# Remodelling a nanobody against a DUF2750 domain protein

## The target and its site

The target is a DUF2750 domain-containing protein from Chitinophaga, and the sequence used may be one domain of it. DUF marks a domain of unknown function.

Target sequence: MIDQEEIDNLLAASALDRVEYCIEQIVEAAQVWVLGTESGFTMFTQDEQGVFPVWPYAEFAELLRTGEEKPEAIALERFLQHYLPHFKEQGYKIAIMPLPTGKGVVVSTHDFAEYIQVAQEADDAF

The binder is a nanobody of 124 residues, numbered sequentially along the chain.

Starting binder sequence: QVQLVESVGGLVQPGDSLRLSCAASGPAERIYNMAWFRQVPGKEREFVSHIFFESIAVYADSVEGRFTISRDSAKRTVYLQMNTLAPEDTAAYYCAARLGRRPLSSNPEDFDSWGQGTLVTVSS

Predicted complex (target, then binder):
């Protein structure tokens, strides 16, 4: 759970800071937040590209909720092993931490997985 | 040791475009992180853009929407396409590489290798 001061800081943060924060927190918590519905997950379109948005905490996902969808947590390992291959097959990319103040950085599913691994390795190294 | 060589910059008019390149040579099997910084004399180096691997690109607020970073992994080259140039973009531009499998950074101290710099002048 995060407080409003942290939310406000990230709303004002640069794209680099949002990417680093999002990935770091996803790795630390070993989970990814998404917006879910009864029938699946919310997808966005950016520049004619279907993108799947991800967040580090429910509170950030909630900022972009517009209807009956709700924040849902997915275990990171399950996201990487089950969801990413599905998104790749469908031609989707990942949008990292979109907020009302800035679009998420859009990355391939392959590069997303690579970057998660980089963050996991950095977390283990001193 | 990775060595970085920037293309020749230039003198351009406001609104013009210019494309910089930076070629990496040396032993590294894979260079995950390449970035551009710029520096006006008397000021600290300013972050411009960073690309991780092939698609994760981030930009300083002052250049987002006008500049595009890209890379050609086959030639180990990173590019900076600079559009809609303005006098405040006048600076020495440096490419940089962060070796190893390391995360994105905007901090010059996190980069292991640097080019010699190339001057871009946008007339006022």
């Amino acid at each position: 759970m995060i407080d409003q001061e942290e939310i406000d800081n990230l709303l004002a943060a640069s794209a680099l800071d949002r990417v680093e924060y999002c990935i770091e927190q996803i790795v630390e918590a070993a989970q990814v937040w998404v917006l879910g519905t009864e029938s699946g997950f919310t997808m966005f379109t950016q520049d004619e590209q279907g993108v799947f948005p991800v967040w580090p905490y429910a509170e950030f996902a909630e900022l972009l909720r517009t209807g009956e969808e709700k924040p849902e947590a997915i275990a990171l390992e399950r996201f990487l092993q089950h969801y990413l291959p599905h998104f790749k097959e469908q031609g989707y990319k990942i949008a990292i931490m979109p907020l009302p103040t800035g679009k998420g950085v859009v990355v391939s599913t392959h590069d997303f997985a690579e970057y998660i691994q980089v963050a996991q390795e950095a977390d283990d190294a001193f | 040791q990775v060595q970085l060589v920037e293309s020749v910059g230039g003198l351009v008019q406001p609104g013009d475009s210019l494309r910089l390149s930076c070629a990496a040579s040396g032993p590294a099997e894979r260079i995950y992180n390449m970035a551009w910084f710029r520096q006006v004399p008397g000021k600290e180096r300013e972050f411009v853009s960073h690309i991780f691997f092939e698609s994760i690109a981030v930009y300083a607020d002052s250049v987002e929407g006008r500049f595009t970073i890209s890379r050609d992994s086959a030639k180990r080259t990173v590019y900076l396409q600079m559009n809609t140039l303005a006098p405040e973009d006048t600076a020495a531009y440096y490419c940089a590489a962060r070796l190893g499998r390391r995360p994105l950074s905007s901090n010059p101290e996190d980069f292991d290798s640097w080019g010699q710099g190339t001057l871009v002048t946008v007339s006022s």

Every structure and every verdict on binding below was computed from predicted complexes; nothing was measured.

The site on the target is mostly helical. Leu16, Val19, Tyr115 and Val118 give it a greasy surface, with Val105, Val107 and Ile96 from neighbouring strands. Around this lie acidic residues, Glu20, Asp111, Glu114 and Glu121, and the loop residue Ser108.

In the starting model, the nanobody's CDR2 covered much of this surface. Phe52 lay against Tyr115 and Val118, Phe53 against His110 and Asp111, and Ile56 against Val107, Asp111 and Tyr115. Ser55 hydrogen-bonded to Asp111. From CDR3, Arg101 formed salt bridges with Glu114 and Glu121, while Leu104 sat against Val19, Glu20 and Tyr115. Framework Phe47 and CDR2 Val58 both met Leu16.

## Round 1: p.Ala57Ile and p.Arg102Trp

This round changed Ala57 in CDR2 to isoleucine and Arg102 in CDR3 to tryptophan. With both edits applied, binding was predicted to go down, so the starting design remained the incumbent. Before the change, Ala57 only grazed the target's Val105 and Arg102 only grazed Val118. The model could not place the variant reliably, so its new contacts are unknown. Both edits added bulk at the edge of the interface, which may have been hard to fit, but the pair cannot be separated.

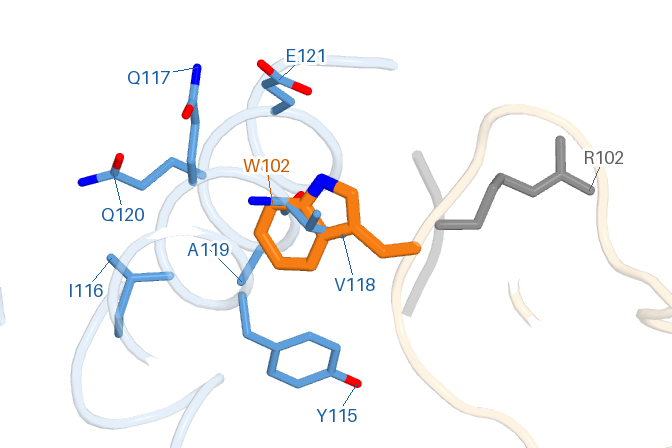
Close-up of p.Arg102Trp laid onto the earlier design's pose, with the old side chain gray, the new one orange, and target residues including Tyr115, Val118 and Glu121 blue. Each close-up shows one of several predicted models, with close polar atoms joined by dashes; a bond that most other predictions lack is treated as absent in the text.

## Round 2: p.Ser106Asp

Here a single CDR3 residue, Ser106, became aspartate. When introduced into this binder, the edit was predicted to improve binding to the target, and it was carried forward into a new incumbent. Ser106 had made only slight contact with the target's Leu16; Asp106 rested against it more fully. The larger side chain may account for the added contact, but a charged group beside a leucine is not an obvious gain, and the contacts explain the result only in part.

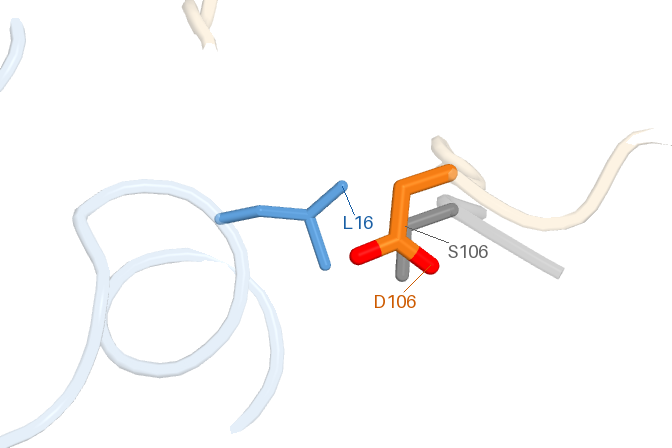
Close-up of p.Ser106Asp beside target residue Leu16.

## Round 3: p.Pro103Met and p.Asp106Val

Two CDR3 residues changed together: Pro103 to methionine and the newly acquired Asp106 to valine. Per the model, the pair probably lowered affinity for the target by a wide margin, and the incumbent stood. In it, Pro103 lay against the target's Tyr115 and Asp106 against Leu16. No trustworthy placement emerged for the variant. One possible reason is that flexible methionine replaced rigid proline, but the loss of Asp106 could equally be responsible.

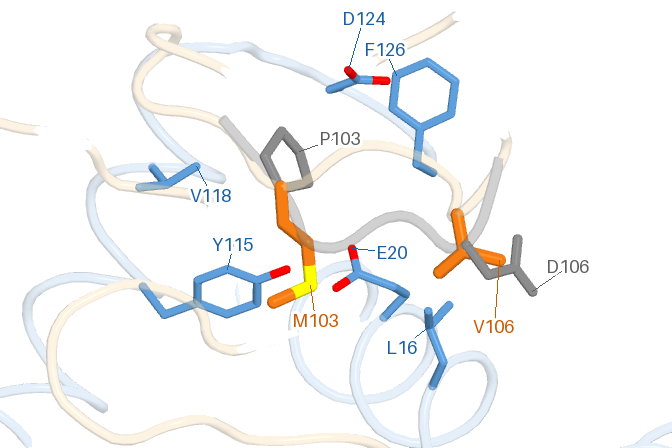
Close-up of p.Pro103Met and p.Asp106Val laid onto the earlier design's pose, near target residues Leu16, Tyr115 and Val118.

## Round 4: p.Ser55His

Ser55, in the middle of CDR2, was replaced by histidine, with nothing else altered. With this edit applied, binding was predicted to go down sharply, and the incumbent was kept. The serine side chain had hydrogen-bonded to the backbone of the target's Ser108 and to Asp111, while its own backbone also bonded to Asp111. The histidine variant could not be docked with confidence. Because this edit stood alone, the predicted loss belongs to it; the likeliest reason is that the larger ring did not fit where a small hydroxyl had.

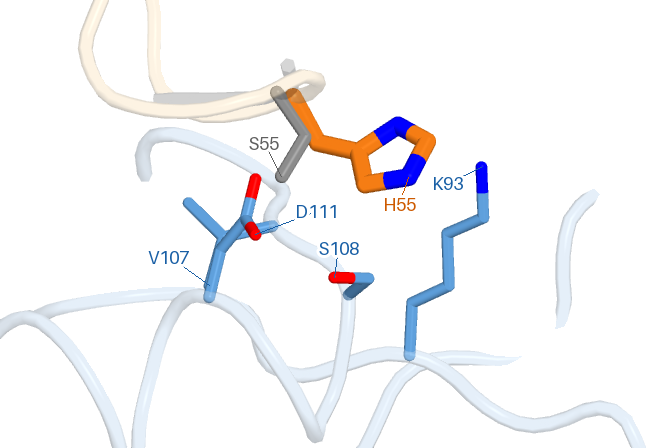
Close-up of p.Ser55His laid onto the earlier design's pose, near target residues Lys93, Val107, Ser108 and Asp111.

## Round 5: p.Ser55Thr and p.Arg101Gly

Ser55 was changed again, this time to threonine, alongside Arg101 to glycine in CDR3. When introduced together, these edits were predicted to impair binding to the target severely, and neither was kept. Threonine retains a hydroxyl and adds only a methyl group. Glycine, by contrast, has no side chain to replace an arginine that had bridged Glu114 and Glu121, hydrogen-bonded to Gln117 and touched Val118. Losing that positive charge opposite two acids is a plausible cause, although the variant's pose was unreliable and the threonine may have contributed.

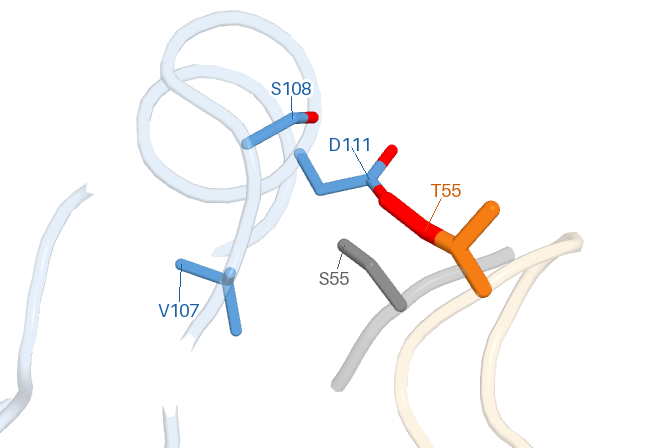
Close-up of p.Ser55Thr near target residues Val107, Ser108 and Asp111.

## Round 6: p.Ala57Ile and p.Arg102Thr

The isoleucine at position 57 returned, now paired with threonine at 102. Per the model, this combination probably lowered affinity for the target greatly, and the incumbent was unchanged. Ala57 and Arg102 still made only marginal contact, with the target's Val105 and Val118 respectively, and the variant again lacked a dependable pose. Such slight contacts do not explain so large a predicted loss.

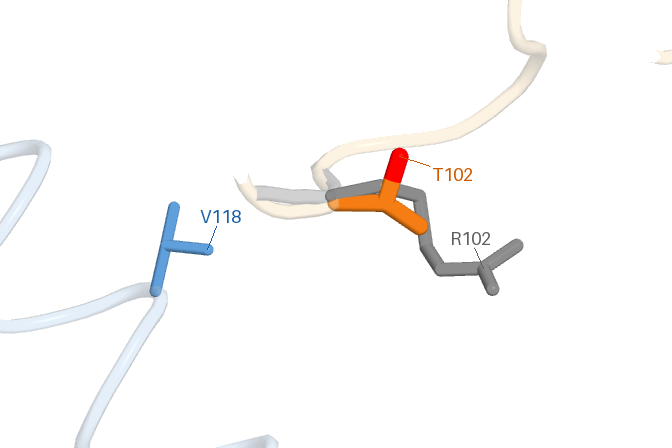
Close-up of p.Arg102Thr near target residue Val118.

## Round 7: p.Arg101Leu and p.Arg102Lys

Both neighbouring arginines of CDR3 changed, Arg101 to leucine and Arg102 to lysine. With the two edits applied, binding was predicted to go down by a large amount, so the incumbent held. Lysine at 102 kept the positive charge of a residue that had scarcely met the target. Leucine at 101 removed the charge that had paired with the target's Glu114 and Glu121, which is the more likely source of trouble. That remains an inference, since no confident placement was obtained and the edits were not tested apart.

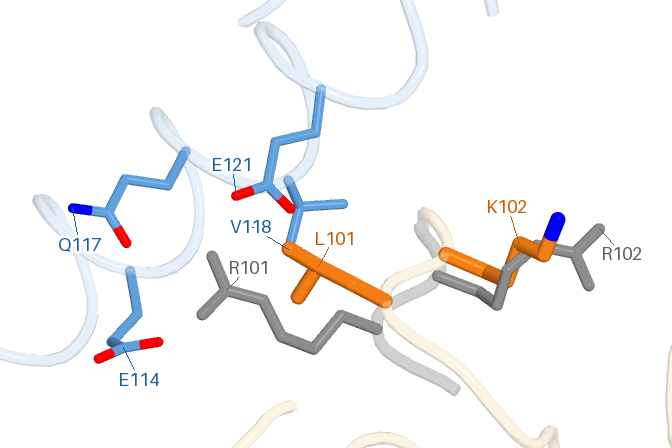
Close-up of p.Arg101Leu and p.Arg102Lys laid onto the earlier design's pose, near target residues Glu114, Gln117, Val118 and Glu121.

## Round 8: p.Phe53Trp and p.Arg102Ser

In CDR2, Phe53 became tryptophan; in CDR3, Arg102 became serine. When introduced into this binder, the pair was predicted to impair binding to the target badly, and the incumbent stayed. Phe53 had been lying against the target's His110 and Asp111, whereas Arg102 only skimmed Val118. Tryptophan is aromatic too, so any difficulty there may be one of size, but the variant had no reliable pose to show it.

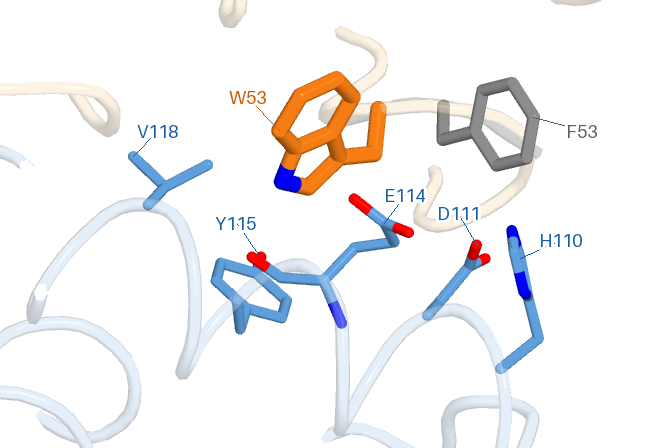
Close-up of p.Phe53Trp near target residues His110, Asp111, Glu114 and Tyr115.

## Round 9: p.Tyr32Leu and p.Ile56Phe

This round joined Tyr32 to leucine in CDR1 with Ile56 to phenylalanine in CDR2. Per the model, the two edits probably boosted affinity for the target strongly, and both were carried into a new incumbent. Tyr32 had touched the target's Glu114 only lightly, and Leu32 made no lasting contact. Ile56 had met Val107, Asp111 and Tyr115; Phe56 kept these and added Val19, Ile96 and Val105. The larger aromatic side chain probably filled the greasy pocket better. Elsewhere, Ser55 gained a hydrogen bond to Ser108, and Arg101 lost its bond to Gln117. The contacts favor Phe56 as the main contributor, but this round alone does not prove it.

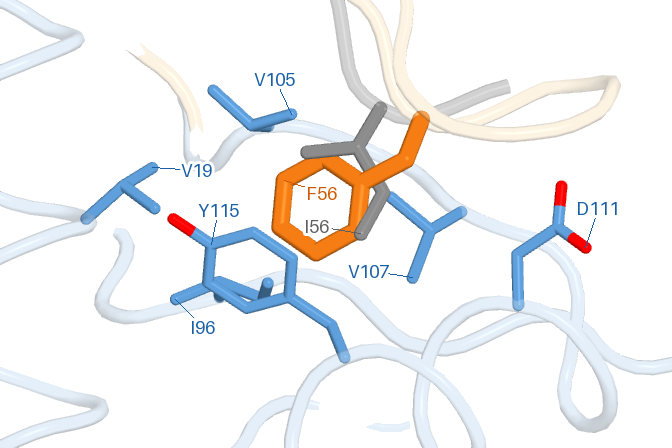
Close-up of p.Ile56Phe near target residues Val19, Ile96, Val105, Val107, Asp111 and Tyr115.

## Round 10: p.Phe56Lys and p.Val58Trp

Two CDR2 positions were altered, the new Phe56 to lysine and Val58 to tryptophan. With both applied, binding was predicted to go down steeply, and the incumbent was retained. Phe56 had occupied the pocket lined by the target's Val19, Ile96, Val105 and Val107, while Val58 touched Leu16 and Val105. A charged lysine is poorly suited to such greasy surroundings, and tryptophan is much bulkier than valine. Either could have caused the loss of a dependable pose.

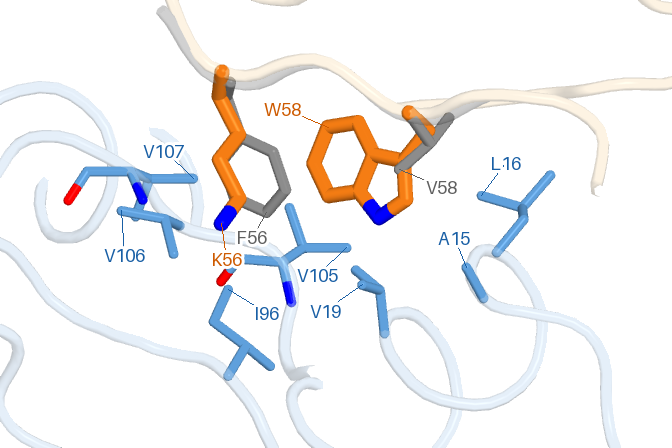
Close-up of p.Phe56Lys and p.Val58Trp laid onto the earlier design's pose, near target residues Leu16, Val19, Ile96, Val105 and Val107.

## Round 11: p.Ser105Leu

Ser105 in CDR3 was changed on its own to leucine. When introduced into this binder, the edit was predicted to impair binding to the target markedly, so the incumbent remained. The serine had brushed the target's Leu16 and done little else. A greasy side chain near a leucine might look promising, yet the model found no trustworthy placement. The added bulk may have disturbed the loop, though the contacts do not show this.

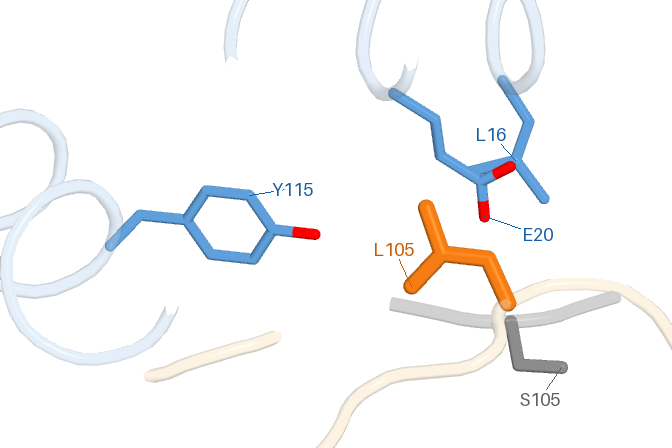
Close-up of p.Ser105Leu laid onto the earlier design's pose, near target residues Leu16, Glu20 and Tyr115.

## Round 12: p.Ser55Tyr and p.Phe56Leu

Neighbouring CDR2 residues changed together, Ser55 to tyrosine and Phe56 to leucine. Per the model, the pair probably lowered affinity for the target heavily, and neither edit was adopted. Ser55 had bonded to the target's Ser108 and Asp111, and Phe56 had filled the pocket beside them. Tyrosine brought a large ring to a site served by a small side chain, while leucine gave up an aromatic one. Without a reliable pose, the blame cannot be divided.

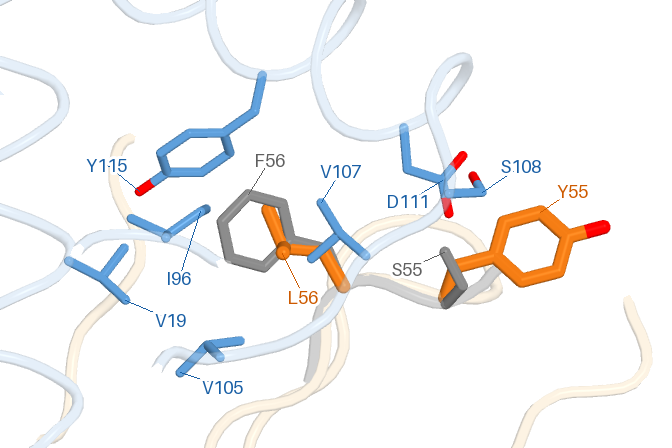
Close-up of p.Ser55Tyr and p.Phe56Leu laid onto the earlier design's pose, near target residues Val19, Ile96, Val107, Ser108 and Asp111.

## Round 13: p.Phe53Gly and p.Ser55Asn

Phe53 was cut back to glycine and Ser55 became asparagine, both in CDR2. With these edits applied, binding was predicted to go up, and the pair was carried into a new incumbent. On paper much was lost: Phe53 had rested against the target's His110, Asp111 and Glu114, while Gly53 only grazed Asp111. Asn55 kept the backbone hydrogen bond to Asp111 but not the serine's side-chain bonds. In exchange, the binder's Arg30 formed a salt bridge with Glu114, and the backbone of Phe56 bonded to Asp111. Removing the bulky ring may have allowed this rearrangement, but the two edits were not separated.

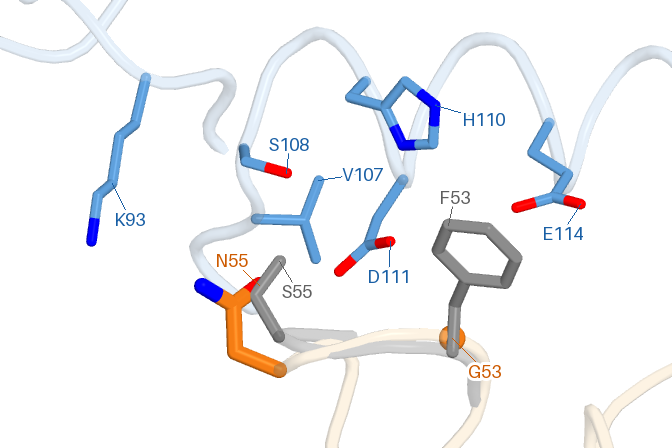
Close-up of p.Phe53Gly and p.Ser55Asn near target residues Ser108, His110, Asp111 and Glu114.

## Round 14: p.Phe56Ile

Phe56 alone was returned to isoleucine, its identity in the starting design. When introduced into this binder, the edit was predicted to impair binding to the target greatly, and the incumbent kept its phenylalanine. This variant did have a readable interface. Ile56 still met the target's Val107, Asp111 and Tyr115, but contacts with Val19, Ile96 and Val105 disappeared, as did the backbone hydrogen bond to Asp111. A new bond from the Asn55 side chain to the backbone of Ser108 did not compensate. The smaller side chain probably left the pocket underfilled.

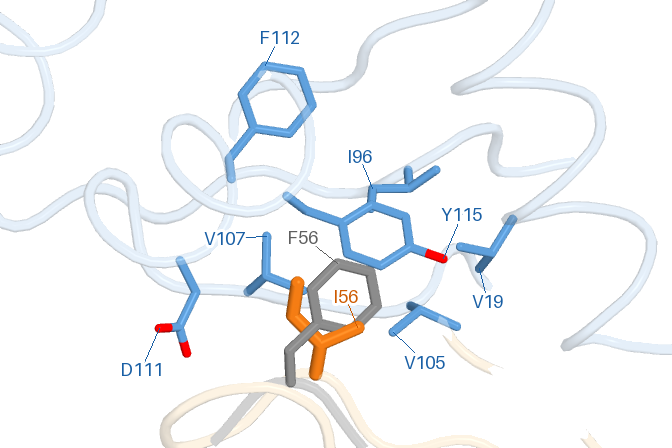
Close-up of p.Phe56Ile near target residues Val19, Ile96, Val105, Val107, Asp111 and Tyr115.

## Round 15: p.Arg101His and p.Leu104Gln

Two CDR3 contact residues changed, Arg101 to histidine and Leu104 to glutamine. Per the model, the pair probably lowered affinity for the target substantially, and the incumbent was unaltered. Arg101 had bridged the target's Glu114 and Glu121, and Leu104 had lain against Leu16 and Tyr115. Histidine is shorter and usually carries less positive charge, while glutamine puts a polar group on a greasy surface. Both are plausible liabilities, but the pose was too uncertain to choose between them.

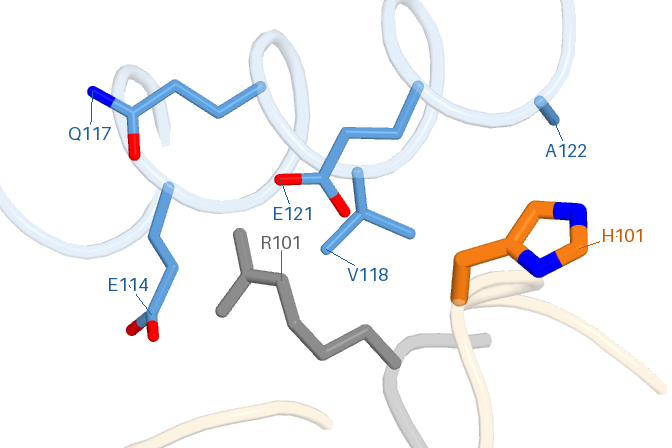
Close-up of p.Arg101His laid onto the earlier design's pose, near target residues Glu114, Gln117, Val118 and Glu121.

## Round 16: p.Phe52Arg and p.Arg102Trp

Phe52 in CDR2 became arginine, and Arg102 in CDR3 became tryptophan once more. With both applied, binding was predicted to go down drastically, so the incumbent was left as it was. Phe52 had been pressed against the target's Glu114, Tyr115 and Val118. Arginine might have found a partner in Glu114, but it would have given up the aromatic surface facing Tyr115 and Val118. That may explain the loss; the tryptophan cannot be excluded, and the variant had no settled pose.

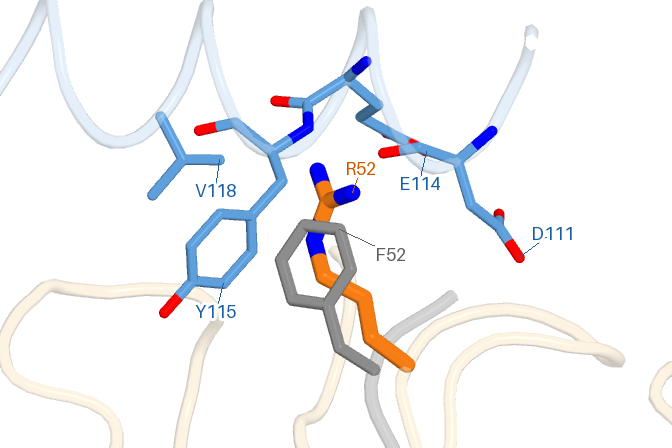
Close-up of p.Phe52Arg laid onto the earlier design's pose, near target residues Asp111, Glu114, Tyr115 and Val118.

## The final design

The overall best was the incumbent from round 13. It carried p.Tyr32Leu, p.Phe53Gly, p.Ser55Asn, p.Ile56Phe and p.Ser106Asp, and was predicted to bind far better than the starting design, through a confidently modelled interface.

Final binder sequence: QVQLVESVGGLVQPGDSLRLSCAASGPAERILNMAWFRQVPGKEREFVSHIFGENFAVYADSVEGRFTISRDSAKRTVYLQMNTLAPEDTAAYYCAARLGRRPLSDNPEDFDSWGQGTLVTVSS

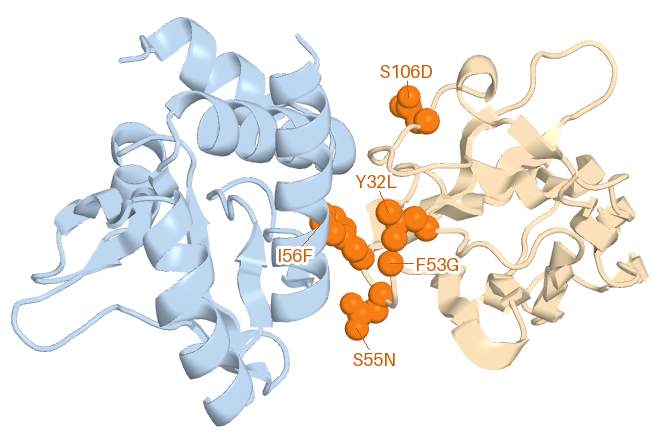
The whole final complex, with the target pale blue, the binder pale orange, and the side chains that differ from the start shown as orange spheres.

## What this target wants from a binder

The predictions favored a large aromatic side chain at the centre of CDR2. Position 56 gave the clearest lesson: phenylalanine reached Val19, Ile96, Val105 and Val107 on the target, and returning it alone to isoleucine was predicted to cost a great deal. Lysine and leucine also fared badly there, though each was tested with a second edit. Phe52 appeared to serve a similar role against Tyr115 and Val118, with the same caution.

Around that core, the predictions favored less bulk. Histidine alone at position 55 was strongly disfavored, whereas asparagine was accepted together with glycine at 53, so a small polar residue seems the safer choice at 55. Tryptophan at 53 came with a poor result, but only alongside a change at 102.

The acidic rim, Glu114 and Glu121, seems to call for positive charge. Arg101 supplied it, and glycine, leucine and histidine there all accompanied large predicted losses, always with another edit. Arg30 added a second bridge to Glu114 in the final model.

In CDR3, aspartate at 106 was favored over serine, and leucine at 105 was disfavored, both in single tests. Leu104 and Pro103 are best kept, since the edits tried there came with losses, though never alone. Every replacement of Arg102 also coincided with a loss, despite its slight contact, so leaving it alone is prudent even though the reason is unclear. The things to avoid are charge in the greasy pocket, oversized side chains at 55, and loss of the positive charge facing the acidic rim.